Recognition of phosphatidylethanolamine-binding protein by a helical minibinder

A phenylalanine sits on a loop of phosphatidylethanolamine-binding protein, a large aromatic ring between a serine and a glycine. Prolines, cysteines, histidines and a second phenylalanine lie at the same site, which is built mostly from loops. This protein was the target for an 81-residue binder with three helices.

Target sequence: MSSTAFADGASIPRRYTCDGENVSPPLDFDGVPGDAAELVVLVEDPDAPHGTFVHWVVWGIDPHETALGTGELPSGAEQGRNSFGKRGYGGPCPPKGKSHRYVFSVLAADAKPTLPQGASADDVKRALTGHTAAYGTLTGRYGR

Starting binder sequence: ESELDRAFKKFLEDLEYLIEMFKRQNADKETAKKYLRRYLRKFIRKYGKYFARSFSKKERKEFEKRLEKEFEKRLKKFERQ

Backbone model:
């Protein structure tokens, strides 16, 4: 997984954060296995005070999609409930003076999970247990 | 400054950060409250274990009471907004 907006390990532009437009960054997928049935995207902050904080949950992405544009959700894809209790993307929003990591993950599933609207990241991970054919990450940092 | 005072300061800094983040992201209030209460419980468990070697039961109990007091004060304020 990569992005045209930032390199792996680099700063996430303000546009994609709570200090800007708070929209999802553009994402590019590569190396998707031929037996993939769908793609799943997760965005997580592992540096939150008491554990991992979930910023974005997406499933039902066509495995032939090579990219998502800024703020784009492909036809047929679903968004789950993030740790803010909302469906959709909630951008990086770390404390002043500190930089957090934001890990973007793509999982290529070999079966289409059945998930209700508003499923959590844990629900999605549970449904993908034993069905993840490939995995990729992109890590951005953001601090103010 | 004691280790308890430093831990209390960190607790408040992280708590105020979490509340500000939830406000800025227009978080669901019930979801945010559950997260904040879980944060308090985990903090008390972690530091209660750590401090058992260095501080009396009375000192640790007073620390936890102080945490809970400041937590509820800020949670009530968050609920009203």
């Amino acid at each position: 997984m990569s992005s045209t907006a930032f390199a792996d390990g680099a700063s996430i532009p303000r546009r994609y954060t709570c200090d800007g437009e708070n929209v999802s960054p553009p994402l590019d997928f590569d190396g998707v296995p031929g037996d993939a049935a769908e793609l799943v995207v997760l965005v997580e902050d592992p540096d939150a005070p008491h554990g991992t904080f979930v910023h974005w949950v997406v499933w039902g992405i066509d495995p032939h999609e090579t990219a998502l544009g800024t703020g784009e959700l492909p036809s047929g894809a679903e968004q789950g409930r993030n740790s803010f209790g909302k469906r959709g993307y909630g951008g990086p929003c770390p404390p002043k003076g500190k930089s957090h990591r934001y890990v973007f993950s793509v999982l290529a599933a070999d079966a289409k999970p059945t998930l209700p609207q508003g499923a959590s990241a844990d629900d999605v991970k549970r449904a993908l247990t034993g069905h993840t054919a490939a995995y990729g990450t992109l890590t951005g940092r953001y601090g103010r | 400054e004691s280790e308890l005072d430093r831990a209390f300061k960190k607790f408040l800094e992280d708590l105020e950060y979490l509340i500000e983040m939830f406000k800025r992201q227009n978080a669901d209030k019930e979801t945010a409250k559950k997260y904040l209460r879980r944060y308090l419980r985990k903090f008390i468990r972690k530091y209660g274990k750590y401090f058992a070697r260095s501080f009396s039961k009375k000192e640790r109990k007073e620390f936890e009471k102080r945490l809970e007091k400041e937590f509820e004060k800020r949670l009530k304020k968050f609920e009203r907004q």

In the starting model, the binder's first helix lay across target P49, F53, C93 and the loop phenylalanine, F84. The following turn met target residues 84 to 86, and the second helix passed target H50. Each round made substitutions in the parent, the best design up to that point. Nothing was measured experimentally; all structures and outcomes were computational predictions.

In round 1, Y17→V/M21→F sharply decreased the binder's predicted affinity. In the parent, Y17 rested against target P49, P94, P95 and H100, and M21 against target F53, F84 and C93. The variant could not be placed reliably on the target, so its contacts were unknown. Valine lacks the reach of tyrosine, and a rigid ring may not fit where a flexible methionine did, but the two effects were not separated. The parent was kept.

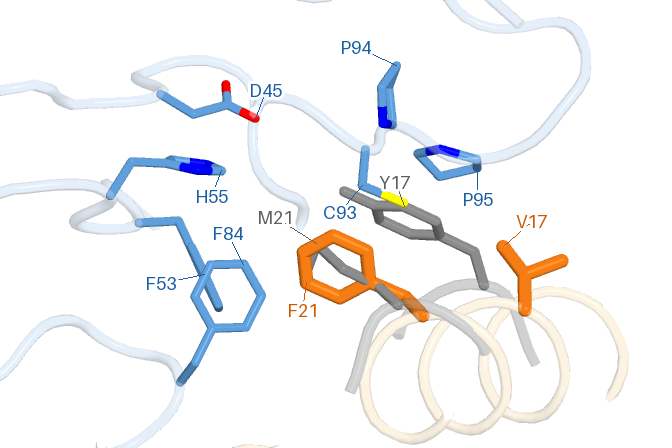
Y17→V/M21→F near target F53, F84, C93, P94 and P95, with old side chains in gray, new ones in orange and target residues in blue. Here and below, any dashes link polar atoms that lie close in one sampled model; the description keeps to bonds found in a majority of the models.

Round 2 tested R24→Y, which came out far behind the parent in predicted binding. Tyrosine preserved the hydrogen bond to the backbone of target C18 and the packing against C18 and C93, but gave up the salt bridge to target D19. Elsewhere, binder F43 replaced Y35 in packing against target H50. The ion pair probably mattered more than any repulsion between the arginine and nearby target R144, and R24 stayed.

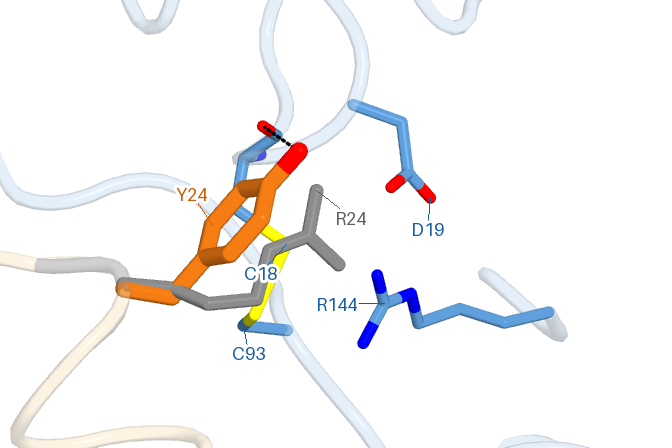
R24→Y with target C18, D19, C93 and R144.

With Q25→F/T31→A/Y39→F in round 3, the binder was predicted to hold the target more firmly. Q25 had hydrogen-bonded to target N22 and the backbone of G91. Phenylalanine lost those bonds but still met target F84 and G90, and now also C18 and C93. A31 only grazed target F84 and G85, where threonine had packed, while F39 kept the tyrosine's contacts with target P49 and H50.

Nearby, binder Y17 gained a hydrogen bond to the backbone of target C93, Y35 reached target S83, and R24 drew away from C93. A ring at position 25 plausibly suited its largely nonpolar neighbours, though no single substitution could be credited. All three were carried forward.

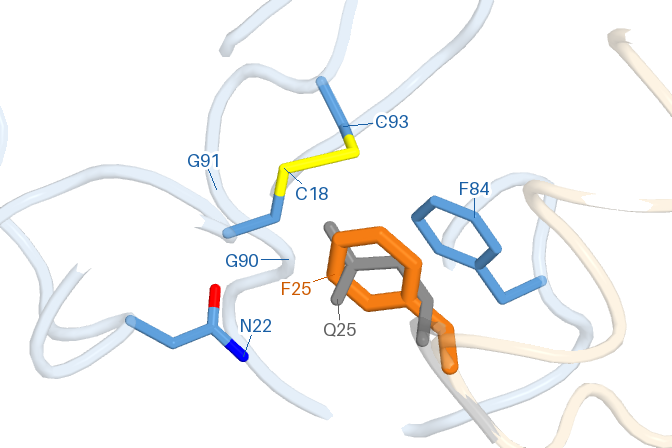
Q25→F with target C18, N22, F84, G90, G91 and C93.

In round 4, M21→L rendered the binder more potent than the parent in modelled binding. Leucine touched the same target residues as methionine, F53, F84 and C93, so a change of partners did not explain the gain. Its branched, less flexible side chain may have fitted more closely or lost less freedom on burial. L21 became part of the parent.

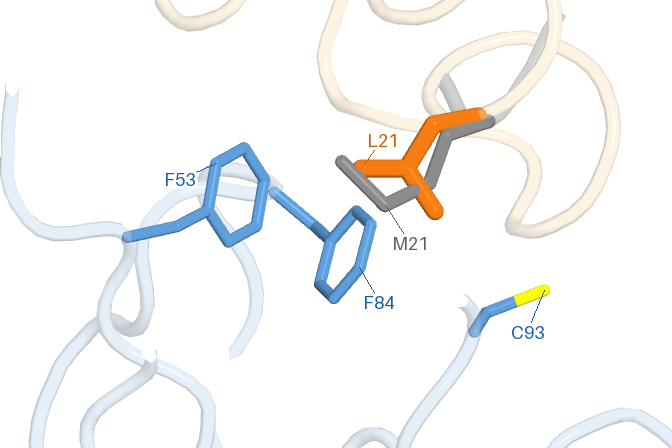
M21→L with target F53, F84 and C93.

When the binder took on L67→I in round 5, the result was essentially no change in predicted binding. Neither residue at this third-helix position made lasting contact with the target, and leucine was retained.

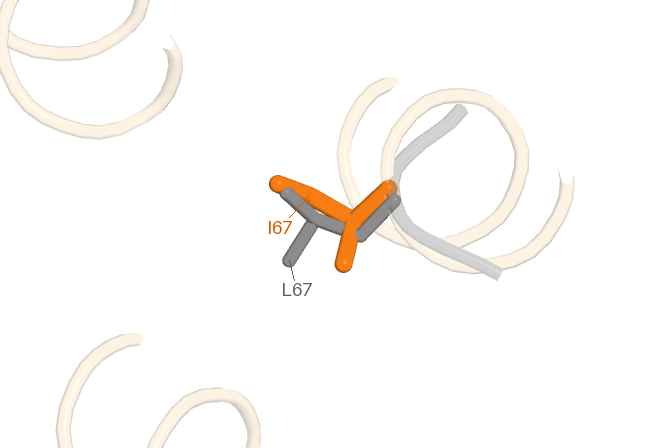
L67→I, with no target residue near enough to be drawn.

In round 6, K10→E did not appreciably alter the computed affinity. The first-helix lysine had been near the like charge of target K98, and the glutamate merely brushed target H50. Removing a repulsion can help, but flexible lysines screened by water may repel only weakly. The parent stood.

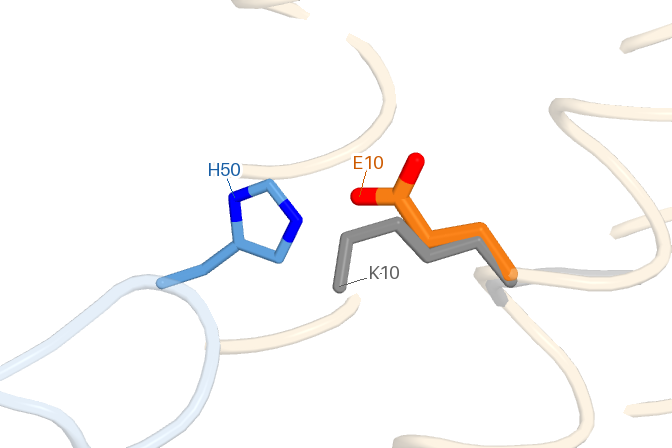
K10→E with target H50.

Round 7 tested L12→K/K42→N, which came out about level with the parent in predicted binding. Position 12, in the first helix, stayed clear of the target. In the second helix, N42 packed against target H50 as lysine had and added a hydrogen bond to its backbone, while binder Y35 gained one to the backbone of target G51. New hydrogen bonds replace bonds to water and need not yield a net gain. The pair was not adopted.

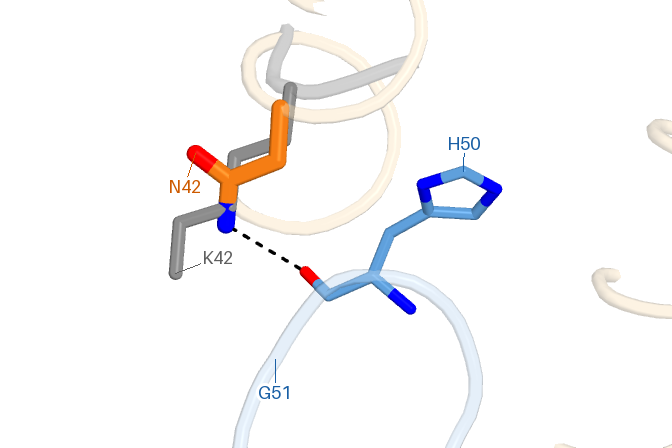
K42→N with target H50 and G51.

With Y50→E in round 8, the binder was expected to hold the target about as firmly as before. This position on the binder's second helix had no persistent target partner as either tyrosine or glutamate, which probably explained its tolerance of so different a side chain. The parent was unchanged.

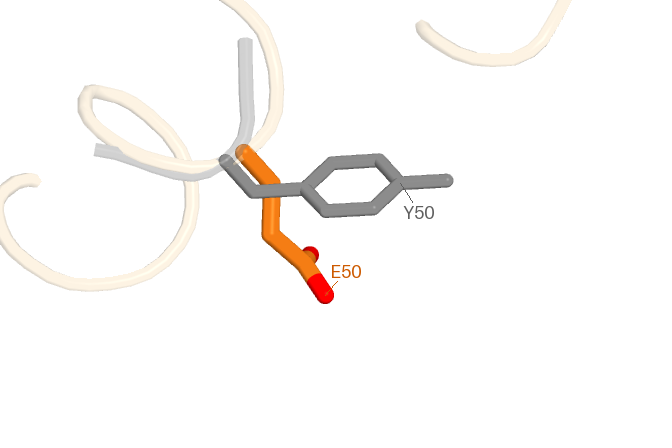
Binder Y50→E, with no target residue within drawing range.

In round 9, K46→D/E68→K left the binder about as potent as the parent in modelled binding. On the second helix, D46 kept the lysine's packing against target H50 and added a hydrogen bond to it. The backbone of binder F25 also gained a hydrogen bond to target K86, while position 68, on the third helix, remained outside the interface. The added bonds brought no evident benefit, and the variant was set aside.

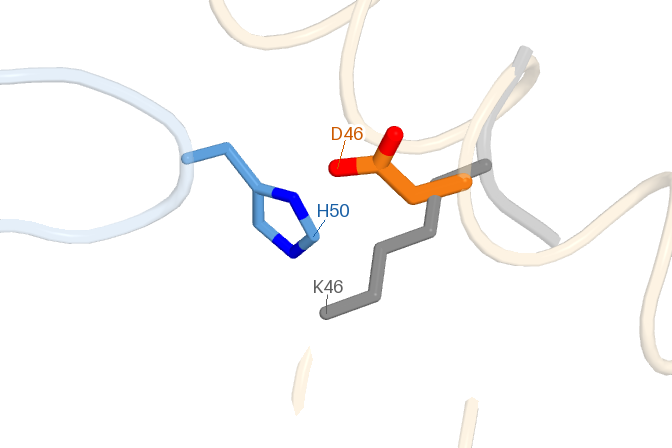
K46→D with target H50.

When the binder took on D14→A/L18→S/L21→F in round 10, the result was a large loss of predicted binding. Along the parent's first helix, D14 had leaned on target P49, L18 on P49 and F53, and L21 on F53, F84 and C93. No dependable bound arrangement emerged for the variant. Shortened side chains, a hydroxyl on a nonpolar face or crowding by the ring could each have contributed. Phenylalanine at 21 had now accompanied two large losses, though never alone. The parent was kept.

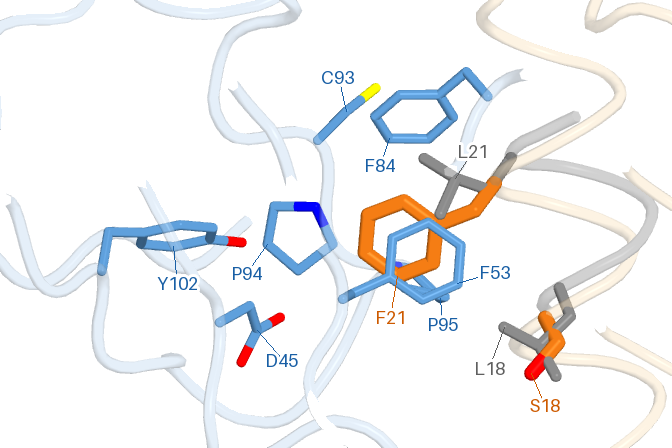
L18→S/L21→F with target residues including F53, F84, C93, P94 and P95.

In round 11, D14→M/Y17→W/D28→L greatly decreased the predicted affinity. The parent's D14 and Y17 shared target P49, and Y17 also covered P94, P95 and H100 while bonding to the backbone of C93. In the turn, D28 lay against target G85 and formed a main-chain hydrogen bond with target F84. The variant's placement was too uncertain to assign contacts. Tryptophan is bulkier than tyrosine and lacks its hydroxyl, and aspartate often stabilizes turns, so there were several possible causes. None of the three was kept.

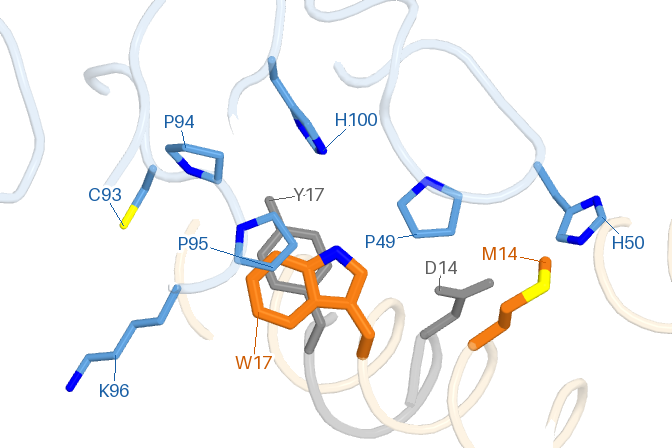
D14→M/Y17→W laid onto the parent's pose, with target residues including P49, C93, P94, P95 and H100.

Round 12 tested K42→N/K46→D, which came out ahead of the parent in predicted binding. Both lysines had simply packed against target H50. Their replacements, one helical turn apart, kept that packing, with N42 hydrogen-bonding to the histidine's backbone and D46 to its side chain. Binder Y35 also gained hydrogen bonds to the backbone of target G51 and T52.

Each substitution had earlier appeared in a neutral variant, paired with a change outside the interface. The two short polar side chains may have cooperated in holding the histidine loop, or their earlier companions may have masked small gains. Both entered the parent.

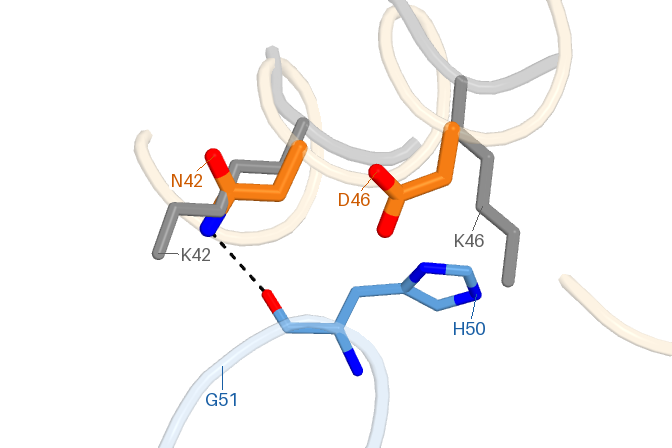
K42→N/K46→D with target H50 and G51.

With E1→M/L67→I in round 13, the modelled binder held the target about as firmly as the new parent did. Neither the amino terminus nor position 67 engaged the target steadily before or after, and neither substitution was retained.

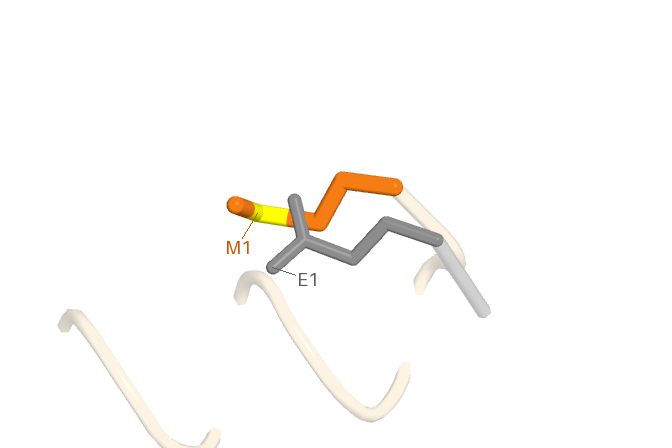
E1→M, with no target residue close enough to show.

In round 14, E1→M/N26→D/F51→L left the binder's predicted potency about equal to the parent's. Binder positions 1 and 51 remained off the interface, although Y47 came to rest against target H50. In the turn, residue 26 bonded to target K86 through its own backbone, which aspartate could do as readily as asparagine. The parent stood.

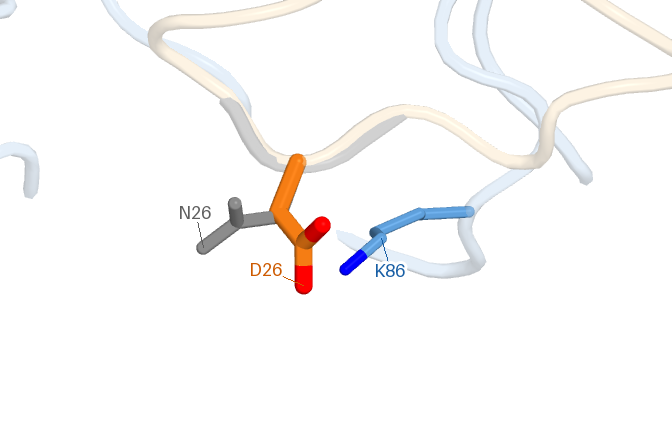
N26→D with target K86.

When the binder took on F22→V in round 15, the result was a severe loss of predicted binding. This first-helix phenylalanine had packed against both target F53 and F84, whereas valine lost F53 and scarcely reached F84. The lost aromatic packing was the likeliest cause, perhaps compounded by valine's lower helix propensity. F22 was retained.

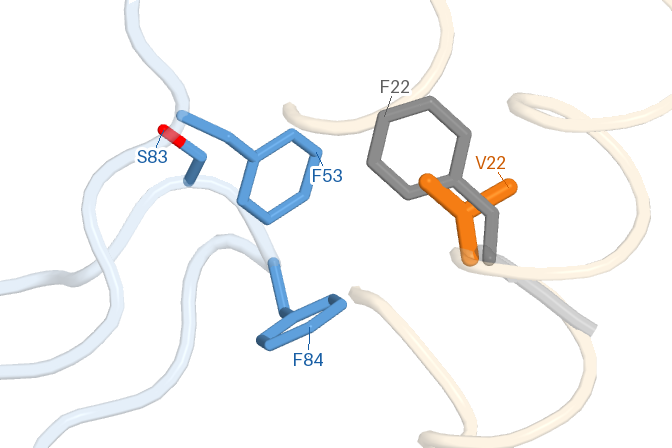
F22→V with target F53, S83 and F84.

In round 16, K10→E/N26→D/R80→A made no clear difference to the computed affinity. E10 again removed the like charge near target K98 and only skimmed H50, D26 preserved the backbone bond to target K86, and position 80 on the third helix had no regular partner. Adding negative charge near these target lysines apparently offered little, and the parent was kept.

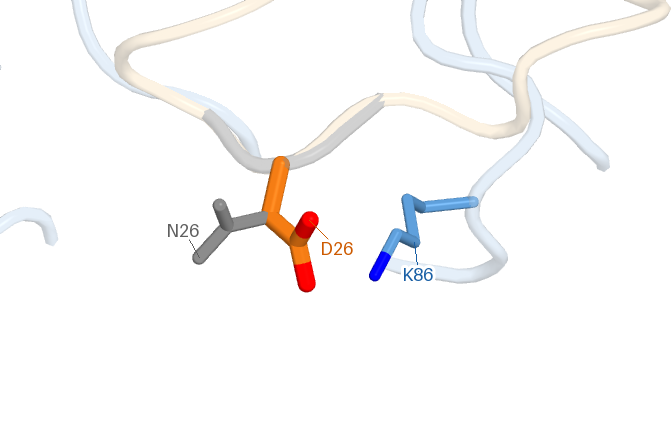
N26→D beside target K86.

Round 17 tested L21→A, which fell far behind the parent in predicted binding. Leucine had sat against target F53, F84 and C93, but alanine made only glancing contact with F84. Binder Y17 also lost its bond to the backbone of target C93, and new packing between binder F25 and target G91 did not compensate. A methyl group was probably too small for a space that methionine filled and leucine filled better. L21 stayed.

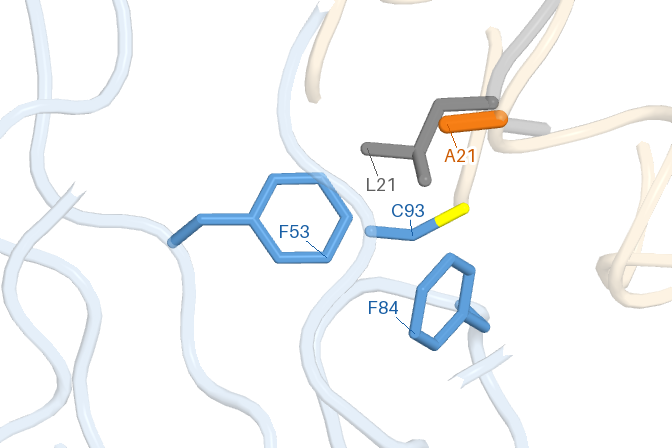
L21→A with target F53, F84 and C93.

The best design was that of round 12, carrying M21→L/Q25→F/T31→A/Y39→F/K42→N/K46→D. Its predicted binding was far better than that of the starting binder, and its interface was modelled with confidence.

Final binder sequence: ESELDRAFKKFLEDLEYLIELFKRFNADKEAAKKYLRRFLRNFIRDYGKYFARSFSKKERKEFEKRLEKEFEKRLKKFERQ

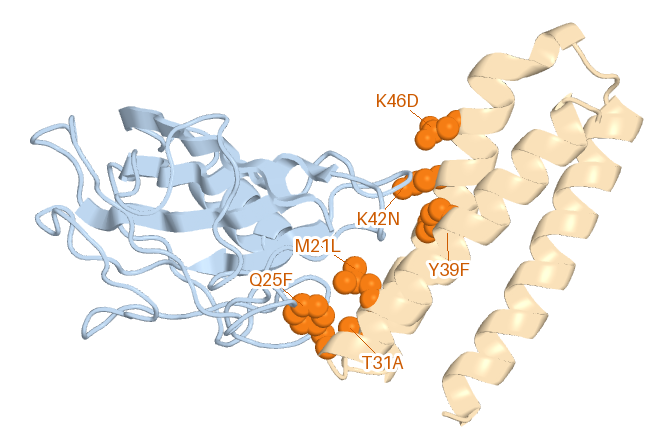
The final complex, with the target in pale blue, the binder in pale orange and side chains that differ from the start as orange spheres.

The predictions favored a binder that covered target F53, F84 and C93 with well-sized nonpolar side chains: leucine at 21, phenylalanine at 22 and, on less direct evidence, phenylalanine at 25. Around this core, the best design set Y17 against the target prolines, L18 against P49 and F53, and the backbone of its turn against F84 and K86. At the edges, the predictions favored arginine at 24 to pair with target D19, and asparagine at 42 together with aspartate at 46 to hydrogen-bond to target H50, with binder Y35 bonding to the same loop.

They disfavored small side chains at 21 or 22 and the exchange of the charged R24 for tyrosine. Combinations that replaced Y17 or put phenylalanine at 21 also fared badly, while substitutions away from the interface and added negative charge near target K86 and K98 brought no predicted advantage.